# Editing a minibinder against a Halogeometricum HTH DNA binding domain-containing protein

The target is an HTH DNA binding domain-containing protein from Halogeometricum.

Target sequence: MTSIATLRADAADFLLGSTFRAVPSLSVEVPPVVAHGPDSPFPFLVTTGADPECVAAAFADDDSVREATRLSPVDDGGLFRVSWSETVELVLGSLVRTDATVLSVRGVDAEWRFRVLAPDRNCLGVTFDFLADHGVEVELDGIRRLDADATARSFGLSEGQRDALLTGLEHGLYEVPRGTDTCELADEFGITHQALSERLRRAHGTLVENALASGSRVFN

Starting binder: SNYYRRLAEELREILEEIKEEIEEYAEEFDTLEEFYDNLEDYEEELKEEFEEKYGVSILAVTKDGNRIIVLAEDEYGVSGLIIFEINL

Structure prediction before any mutation:
């Protein structure tokens, strides 16, 4: 059961606690995905709601921050590169090794909110236990189930490809013997037999590549 | 399940593609100054391309010396960043 969970943690227990106290209007977004960046976890912050010079000064006084450099302006705030303290870096670095995927990390009003995509409830429990083991007490704010459309996108399928595959499955296209054929299915989609056949062929190729041929990908 | 690692890996691959396209565009120019003078207009083409192709929103393409910083968000709300250098 794939779900999106929203978790909350006090900044004092996690990171930037003194920064939020010094700059109460501050809003921070932490992009969880970095390509070609430092090996350190979460090395970039996007700040808003405060003068970037005030934010930079607050970072310099924050024990969770080893170094911070403003890279550019962003709206009324800034993009910063940060090096976290050794303790924080260990916690953040270990967090990314769970099966859960961090979708967003956002800090407002001295509180961090995480959106986490979890494959099942056990994964959420592992994530909670991991954070608690490192002194970060989190509260579950909400959880919603993710539908089959999001799963299909993770295999690299377009919405139209997903619809064709699932409709075909539902009508017995993939059974032996078949419960339908592509001509009948094409009529339901309001397209030619050739167009549906091409869509299905591309969808099959994408699935085969992503599930079997890709060296970095194993879908459970 | 590796499904969720794939979401992050997929965005990382898209960020690499953005980098490659910007690098290829930069090769059309003799100097960094000429490239940057034209980058703003090109950025709009990039935003349209990646939104249409992947459902990825390029939120910012920022210049810092010879460094390019791209901030993007995918259709799942995953934020990502890539930083690279242009050497002309």
């Amino acid at each position: 059961m794939t779900s999106i969970a929203t978790l909350r943690a006090d900044a004092a227990d996690f990171l930037l606690g003194s920064t939020f106290r010094a700059v109460p209007s501050l809003s921070v977004e932490v992009p969880p995905v970095v390509a070609h960046g430092p090996d350190s976890p979460f090395p970039f912050l996007v700040t808003t709601g405060a003068d970037p010079e005030c934010v930079a000064a607050a970072f310099a006084d924050d024990d969770s921050v080893r170094e911070a450099t403003r890279l550019s302006p962003v709206d009324d705030g800034g993009l910063f590169r940060v090096s976290w303290s050794e303790t924080v870096e260990l916690v953040l670095g270990s967090l990314v090794r769970t099966d859960a995927t961090v979708l967003s990390v956002r800090g407002v009003d001295a509180e961090w909110r995480f959106r986490v995509l979890a494959p099942d409830r056990n994964c959420l429990g592992v994530t909670f236990d991991f954070l608690a083991d490192h002194g970060v007490e989190v509260e579950l704010d909400g959880i919603r189930r993710l539908d089959a459309d999001a799963t299909a996108r993770s295999f690299g399928l377009s919405e139209g490809q997903r619809d064709a595959l699932l409709t075909g499955l539902e009508h017995g296209l993939y059974e032996v013997p078949r419960g339908t054929d592509t001509c009948e299915l094409a009529d339901e989609f309001g397209i030619t037999h050739q167009a549906l056949s091409e869509r299905l062929r591309r969808a099959h190729g994408t699935l085969v590549e992503n599930a079997l041929a890709s060296g970095s990908r194993v879908f459970n | 399940s590796n499904y969720y690692r794939r979401l992050a890996e997929e965005l990382r691959e898209i960020l690499e593609e953005i980098k490659e396209e910007i690098e290829e565009y930069a090769e059309e120019f003799d100097t960094l100054e000429e490239f940057y003078d034209n980058l703003e207009d090109y950025e709009e083409e990039l935003k349209e391309e990646f939104e249409e192709k992947y459902g990825v929103s390029i939120l910012a393409v920022t210049k810092d010396g010879n460094r390019i910083i791209v901030l993007a968000e995918d259709e799942y709300g995953v934020s990502g960043l890539i930083i690279f250098e242009i050497n002309l």

All structures and binding outcomes here are computed predictions, not laboratory measurements.

## Round 1: arginine in place of Ala8

Ala8, in the binder's helix, only grazes the target's Val33. With arginine here, is predicted binding better, worse or the same?

Result: About the same, so the starting design remains the running best. The binder shifts, and Arg8 hydrogen-bonds to the backbone of the target's Pro32 and rests against Val33 and Thr101. These added contacts bring no clear gain.

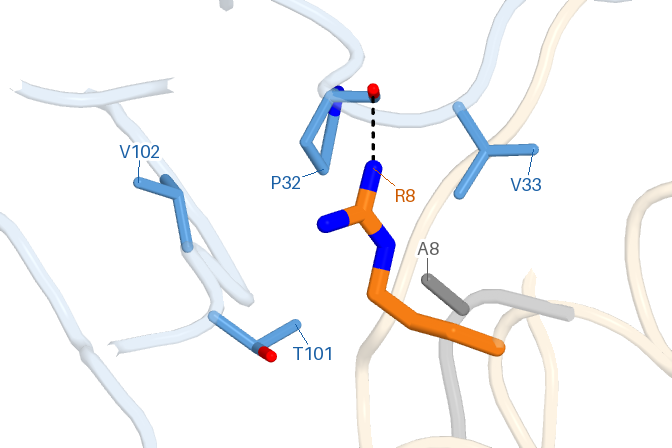
Arginine in place of Ala8, near the target's Pro32, Val33 and Thr101, with the old side chain gray, the new one orange and target residues blue. These views use one predicted model apiece and draw its polar contacts as dashes; the description keeps to bonds found in a majority of the models.

## Round 2: histidine in place of Glu16, lysine in place of Leu81

The binder's helical Glu16 hydrogen-bonds to the target's His36. Its Leu81, on the third strand, pairs backbones with the target's Val33 and Ala35 and lies against Phe44. What is the predicted consequence of both edits?

Result: A steep decline, with no reliable binding pose. Burying lysine's charge beside Phe44 is a plausible cause, but the histidine may also contribute.

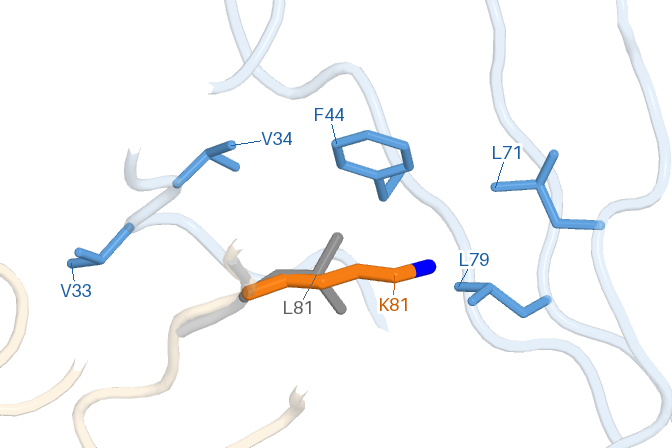
Lysine in place of Leu81, laid onto the earlier pose near the target's Val33, Phe44 and Leu79.

## Round 3: lysine in place of Ser79

Ser79, on the binder's third strand, hydrogen-bonds to the target's Glu29 and to the backbone of Val33. Is lysine here bad news for predicted binding?

Result: No, it is very good news, and this becomes the running best. Lys79 keeps the backbone bond, forms a salt bridge with Glu29 and lies along the target's Pro31 and Val46. The binder shifts, and its Ile83 gains backbone pairing with the target's Ala35. Lysine probably suits the site because its carbon chain covers nonpolar surface while its tip meets an acid.

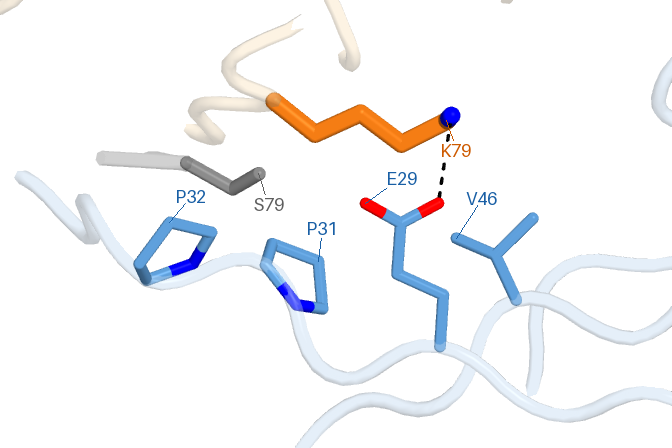
Lysine in place of Ser79, with the target's Glu29, Pro31 and Val46.

## Round 4: threonine in place of Ile82

The binder's Ile82, on the same strand, sits against the target's Ala35 and His36. Is threonine expected to make the binder stickier?

Result: No, likely less sticky. Thr82 hydrogen-bonds to Ala35's backbone but loses His36. The new bond apparently cannot make up for a smaller nonpolar side chain.

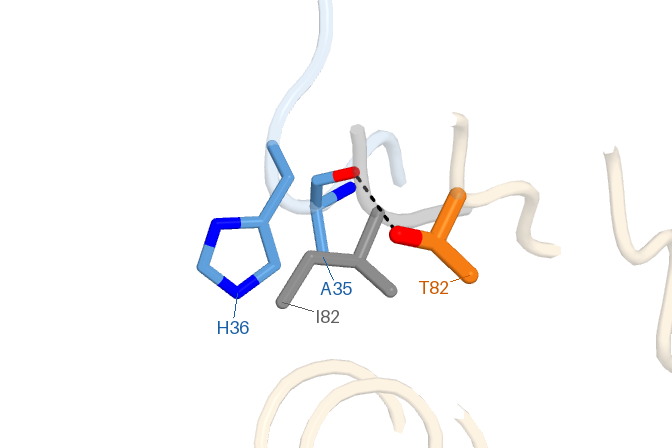
Threonine in place of Ile82, beside the target's Ala35 and His36.

## Round 5: tyrosine in place of Leu81

Besides its backbone pairing, the binder's Leu81 now touches the target's Phe44 and Leu79. Is predicted binding better with tyrosine, or not?

Result: Not better; essentially unchanged. Tyr81 keeps the pairing and contacts the target's Pro31, Val34, Pro43 and Phe44, while the binder's Ile83 loses its backbone bond. The site seems to accept a larger, uncharged ring without rewarding it.

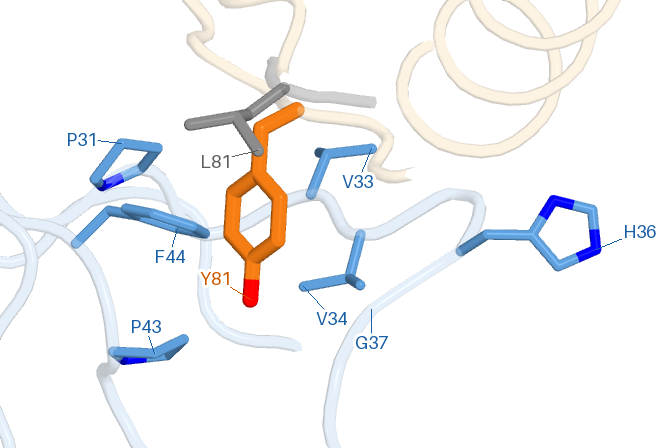
Tyrosine in place of Leu81, among the target's Pro31, Val34, Pro43 and Phe44.

## Round 6: glycine in place of Ile69

Ile69, on the binder's second strand, lightly brushes the target's Phe44, Leu71 and Leu79. Does glycine make the modelled binder stick better?

Result: No, it makes predicted binding worse. Gly69 has no lasting target contact, and the pose moves. Glycine likely leaves a gap and loosens the strand, so even a lightly touching residue can matter.

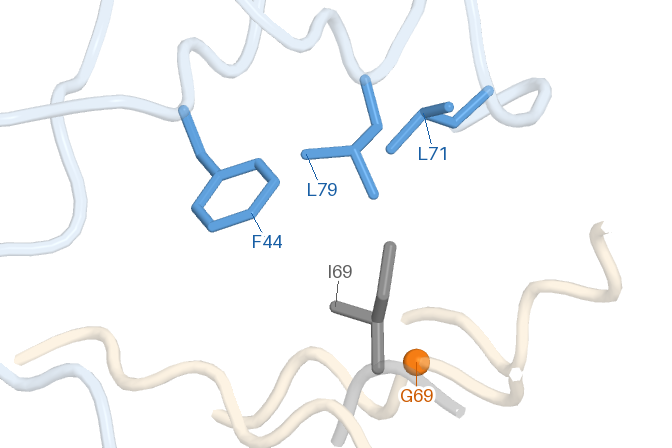
Glycine in place of Ile69, near the target's Phe44, Leu71 and Leu79.

## Round 7: valine in place of Ile82

The binder's Ile82 rests on the target's Ala35 and His36. Is the valine variant predicted to be better, worse or the same as the running best?

Result: Worse. Val82 touches the same residues, so the contacts alone do not explain this. Valine and threonine are both a carbon shorter than isoleucine, suggesting that size matters here.

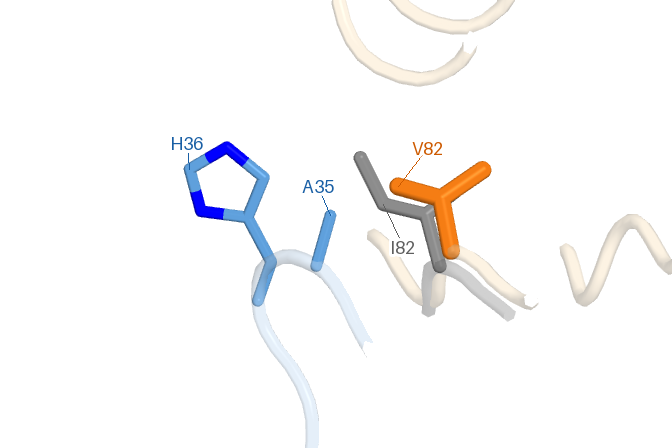
Valine in place of Ile82, beside the target's Ala35 and His36.

## Round 8: phenylalanine in place of Leu71

The binder's Leu71, on the second strand, nestles against the target's Val46 and Val74. What is the predicted effect of phenylalanine?

Result: Decline. Phe71 touches the same valines, but the binder shifts, its Tyr4 leaving the target's Ile4 and Leu103 and its Thr62 losing a hydrogen bond to the target's Ser72. The ring may be too bulky to fit without displacing the binder.

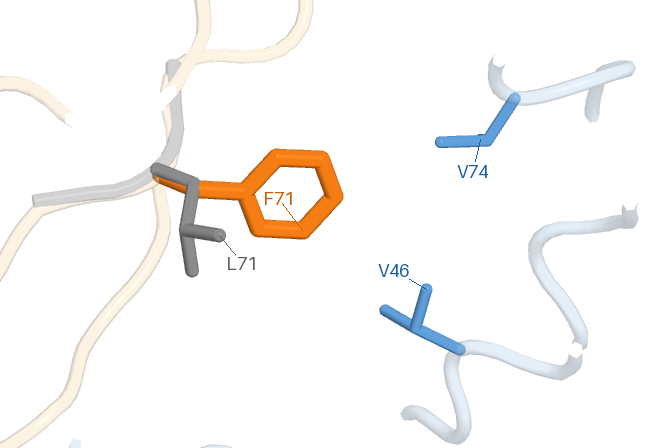
Phenylalanine in place of Leu71, near the target's Val46 and Val74, with the old binder laid onto the new pose.

## Round 9: glutamate in place of Tyr4

Tyr4, early in the binder's helix, contacts the target's Ile4, Leu103, Leu146 and Phe219. Is glutamate here bad news for predicted binding?

Result: No, it is good news, and the edit joins Lys79 in the running best. Glu4 forms a salt bridge with the target's Arg115, and in the shifted pose the binder's Thr62 hydrogen-bonds to the backbone of the target's Leu71. The charge pair and the new seating seem to outweigh the lost aromatic packing.

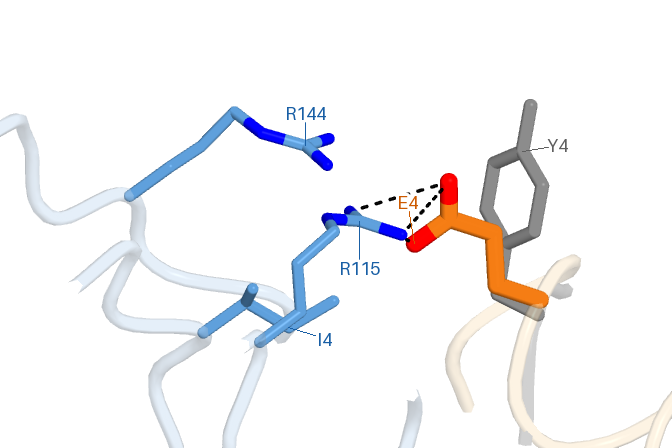
Glutamate in place of Tyr4, near the target's Ile4, Arg115 and Arg144, with the old binder laid onto the new pose.

## Round 10: arginine in place of Tyr3, lysine in place of Glu73

Neither the binder's helical Tyr3 nor its second-strand Glu73 holds a lasting target contact. Are these edits expected to make it stickier?

Result: No, likely unchanged. Neither new side chain engages the target, which probably explains why the added positive charge does so little.

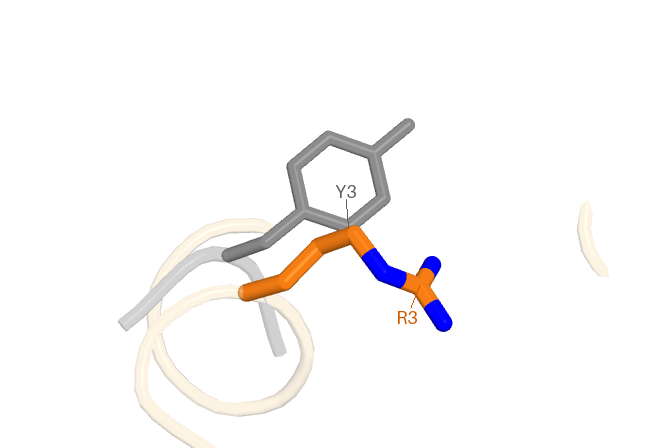
Arginine in place of Tyr3, with no target residue close enough to draw.

## Round 11: phenylalanine in place of Arg5, proline in place of Phe84

The binder's helical Arg5 leans on the target's Leu117, and its third-strand Phe84 on the target's His36. Is predicted binding better after both edits, or not?

Result: Not better; about level. The pose shifts, Phe5 meets the target's Leu146, and Pro84 makes no lasting contact. Either both edits are mild or their effects cancel.

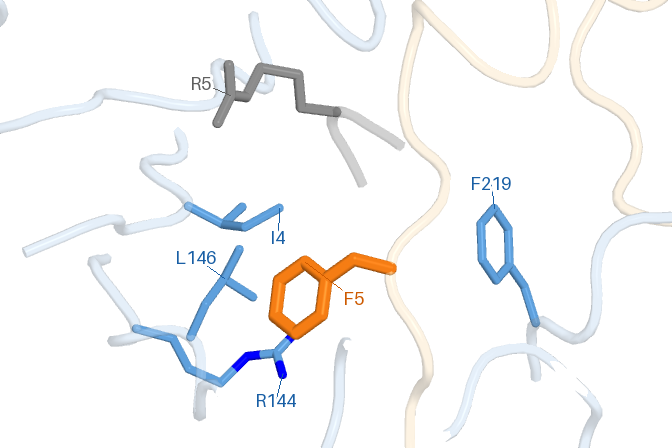
Phenylalanine in place of Arg5, near the target's Ile4, Leu146 and Phe219, with the old binder laid onto the new pose.

## Round 12: arginine in place of Tyr3

The binder's Tyr3 has no regular partner on the target. Does arginine alone make the modelled binder stick better?

Result: No, predicted binding stays roughly where it was. Arg3 also stays clear of the target. Together with round 10, this suggests that the edit at binder position 73 has little effect either.

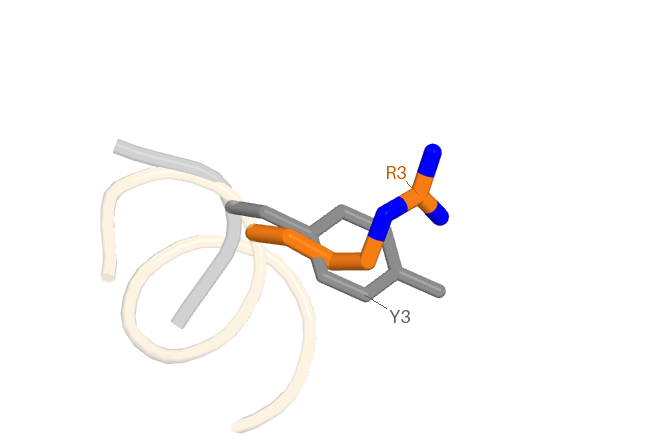
Arginine in place of Tyr3 as a single edit, with no target residue near enough to show.

## Round 13: glutamate in place of Leu81

The binder's Leu81 now sits among the target's Pro31, Val33, Phe44 and Leu79, pairing backbones with Pro32 and Val34. With glutamate, is predicted binding better, worse or the same?

Result: Far worse, and no dependable pose emerges. A charge in this nonpolar pocket would have to shed water with little in return. That reading also fits the tolerated tyrosine and the steep decline of the variant carrying lysine here.

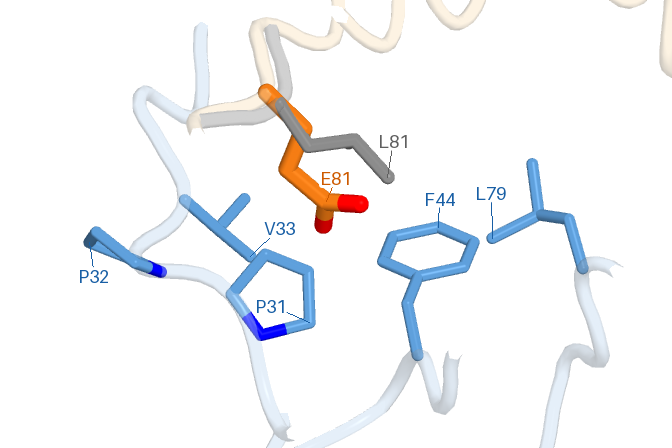
Glutamate in place of Leu81, laid onto the earlier pose among the target's Pro31, Val33, Phe44 and Leu79.

## Round 14: glutamine in place of Ala8, glutamate in place of Arg67

The binder's Ala8 now has no lasting target contact, and its second-strand Arg67 just skims the target's Pro38. What is the predicted consequence of the pair?

Result: Improvement. Both edits enter the running best. Gln8 lies against the target's Leu103 and hydrogen-bonds to its backbone, while Glu67 forms a salt bridge with the target's Arg81. Either could account for the gain, since neither is tested alone.

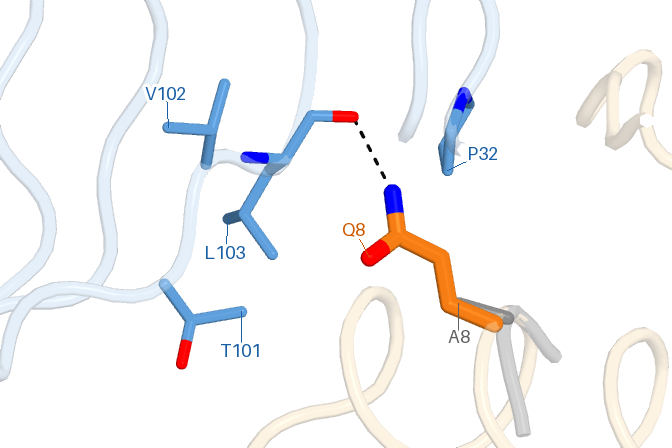
Glutamine in place of Ala8, near the target's Thr101, Val102 and Leu103.

## Round 15: isoleucine in place of Ala60, serine in place of Glu85

The binder's first-strand Ala60 faintly touches the target's Ser72, Val74 and Leu79, and its third-strand Glu85 grazes the target's His36. Are these edits bad news for predicted binding?

Result: No, neither good nor bad. Ile60 settles against the target's Leu79, and Ser85 has no lasting contact. As the pose shifts, the binder's Gln8 swaps backbone partners and its Asn2 and Arg5 lose contacts, so gains and losses may balance.

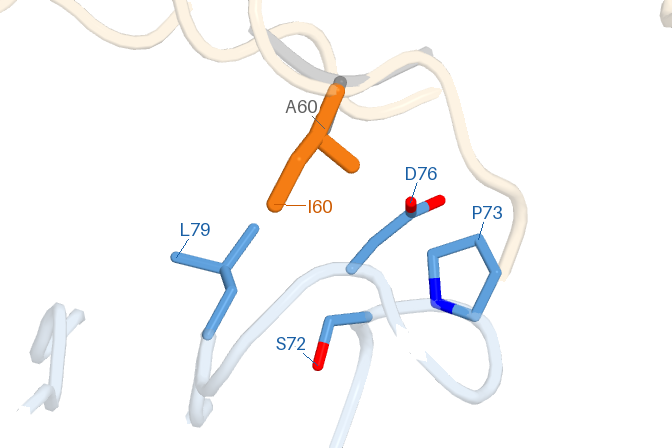
Isoleucine in place of Ala60, near the target's Ser72, Pro73 and Leu79, with the old binder laid onto the new pose.

## Round 16: valine in place of Asn2, glutamate in place of Arg5

Asn2, just before the binder's helix, rests on the target's Leu117 and Leu146, and the binder's Arg5 also touches Leu117. Are these edits expected to make it stickier?

Result: No, likely unchanged. Val2 only brushes those leucines, while Glu5 keeps the Leu117 contact. That contact probably depends on the side chain's carbons more than its charge.

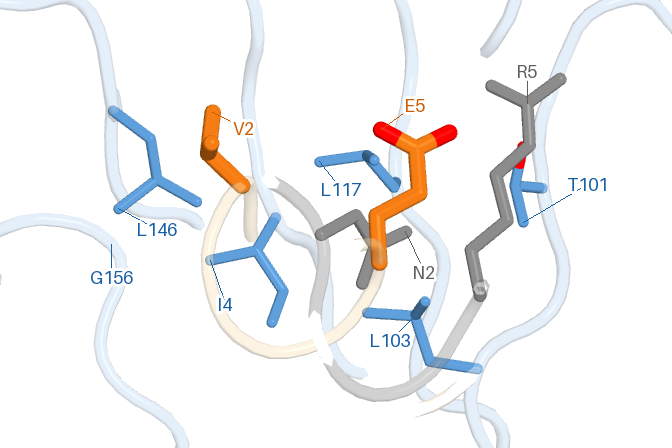
Valine in place of Asn2 and glutamate in place of Arg5, near the target's Leu103, Leu117 and Leu146.

## The best design and what the target wants

The best design comes from round 14 and carries Glu4, Gln8, Glu67 and Lys79. It has a confidently modelled interface and is predicted to bind far better than the starting design.

Final binder: SNYERRLQEELREILEEIKEEIEEYAEEFDTLEEFYDNLEDYEEELKEEFEEKYGVSILAVTKDGNEIIVLAEDEYGVKGLIIFEINL

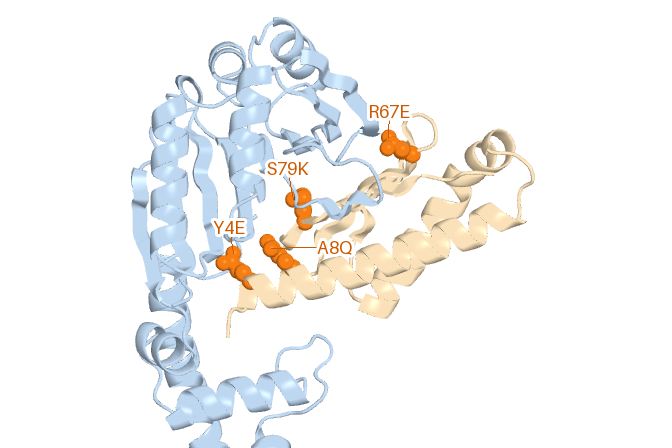
The final complex, with the target pale blue, the binder pale orange and side chains that differ from the start as orange spheres.

The predictions favor a binder whose third strand pairs, through Leu81 and Ile83, with the target's backbone from Pro32 to His36. Binder position 81 needs an uncharged, hydrophobic side chain against the target's Phe44, with leucine and tyrosine both serving. Nearby, the binder does best with isoleucine at 69 and 82 and leucine at 71.

Around this nonpolar center, the predictions favor complementary charges: the binder's Lys79 for the target's Glu29, which brings the largest gain, and its Glu4 for the target's Arg115. The binder's Glu67, facing the target's Arg81, and Gln8, facing the target's Leu103, are supported only as a pair. Binder positions 3 and 73 seem indifferent to the edits tried.

The predictions argue against a charge at binder position 81, a shorter side chain at 82, glycine at 69 and phenylalanine at 71.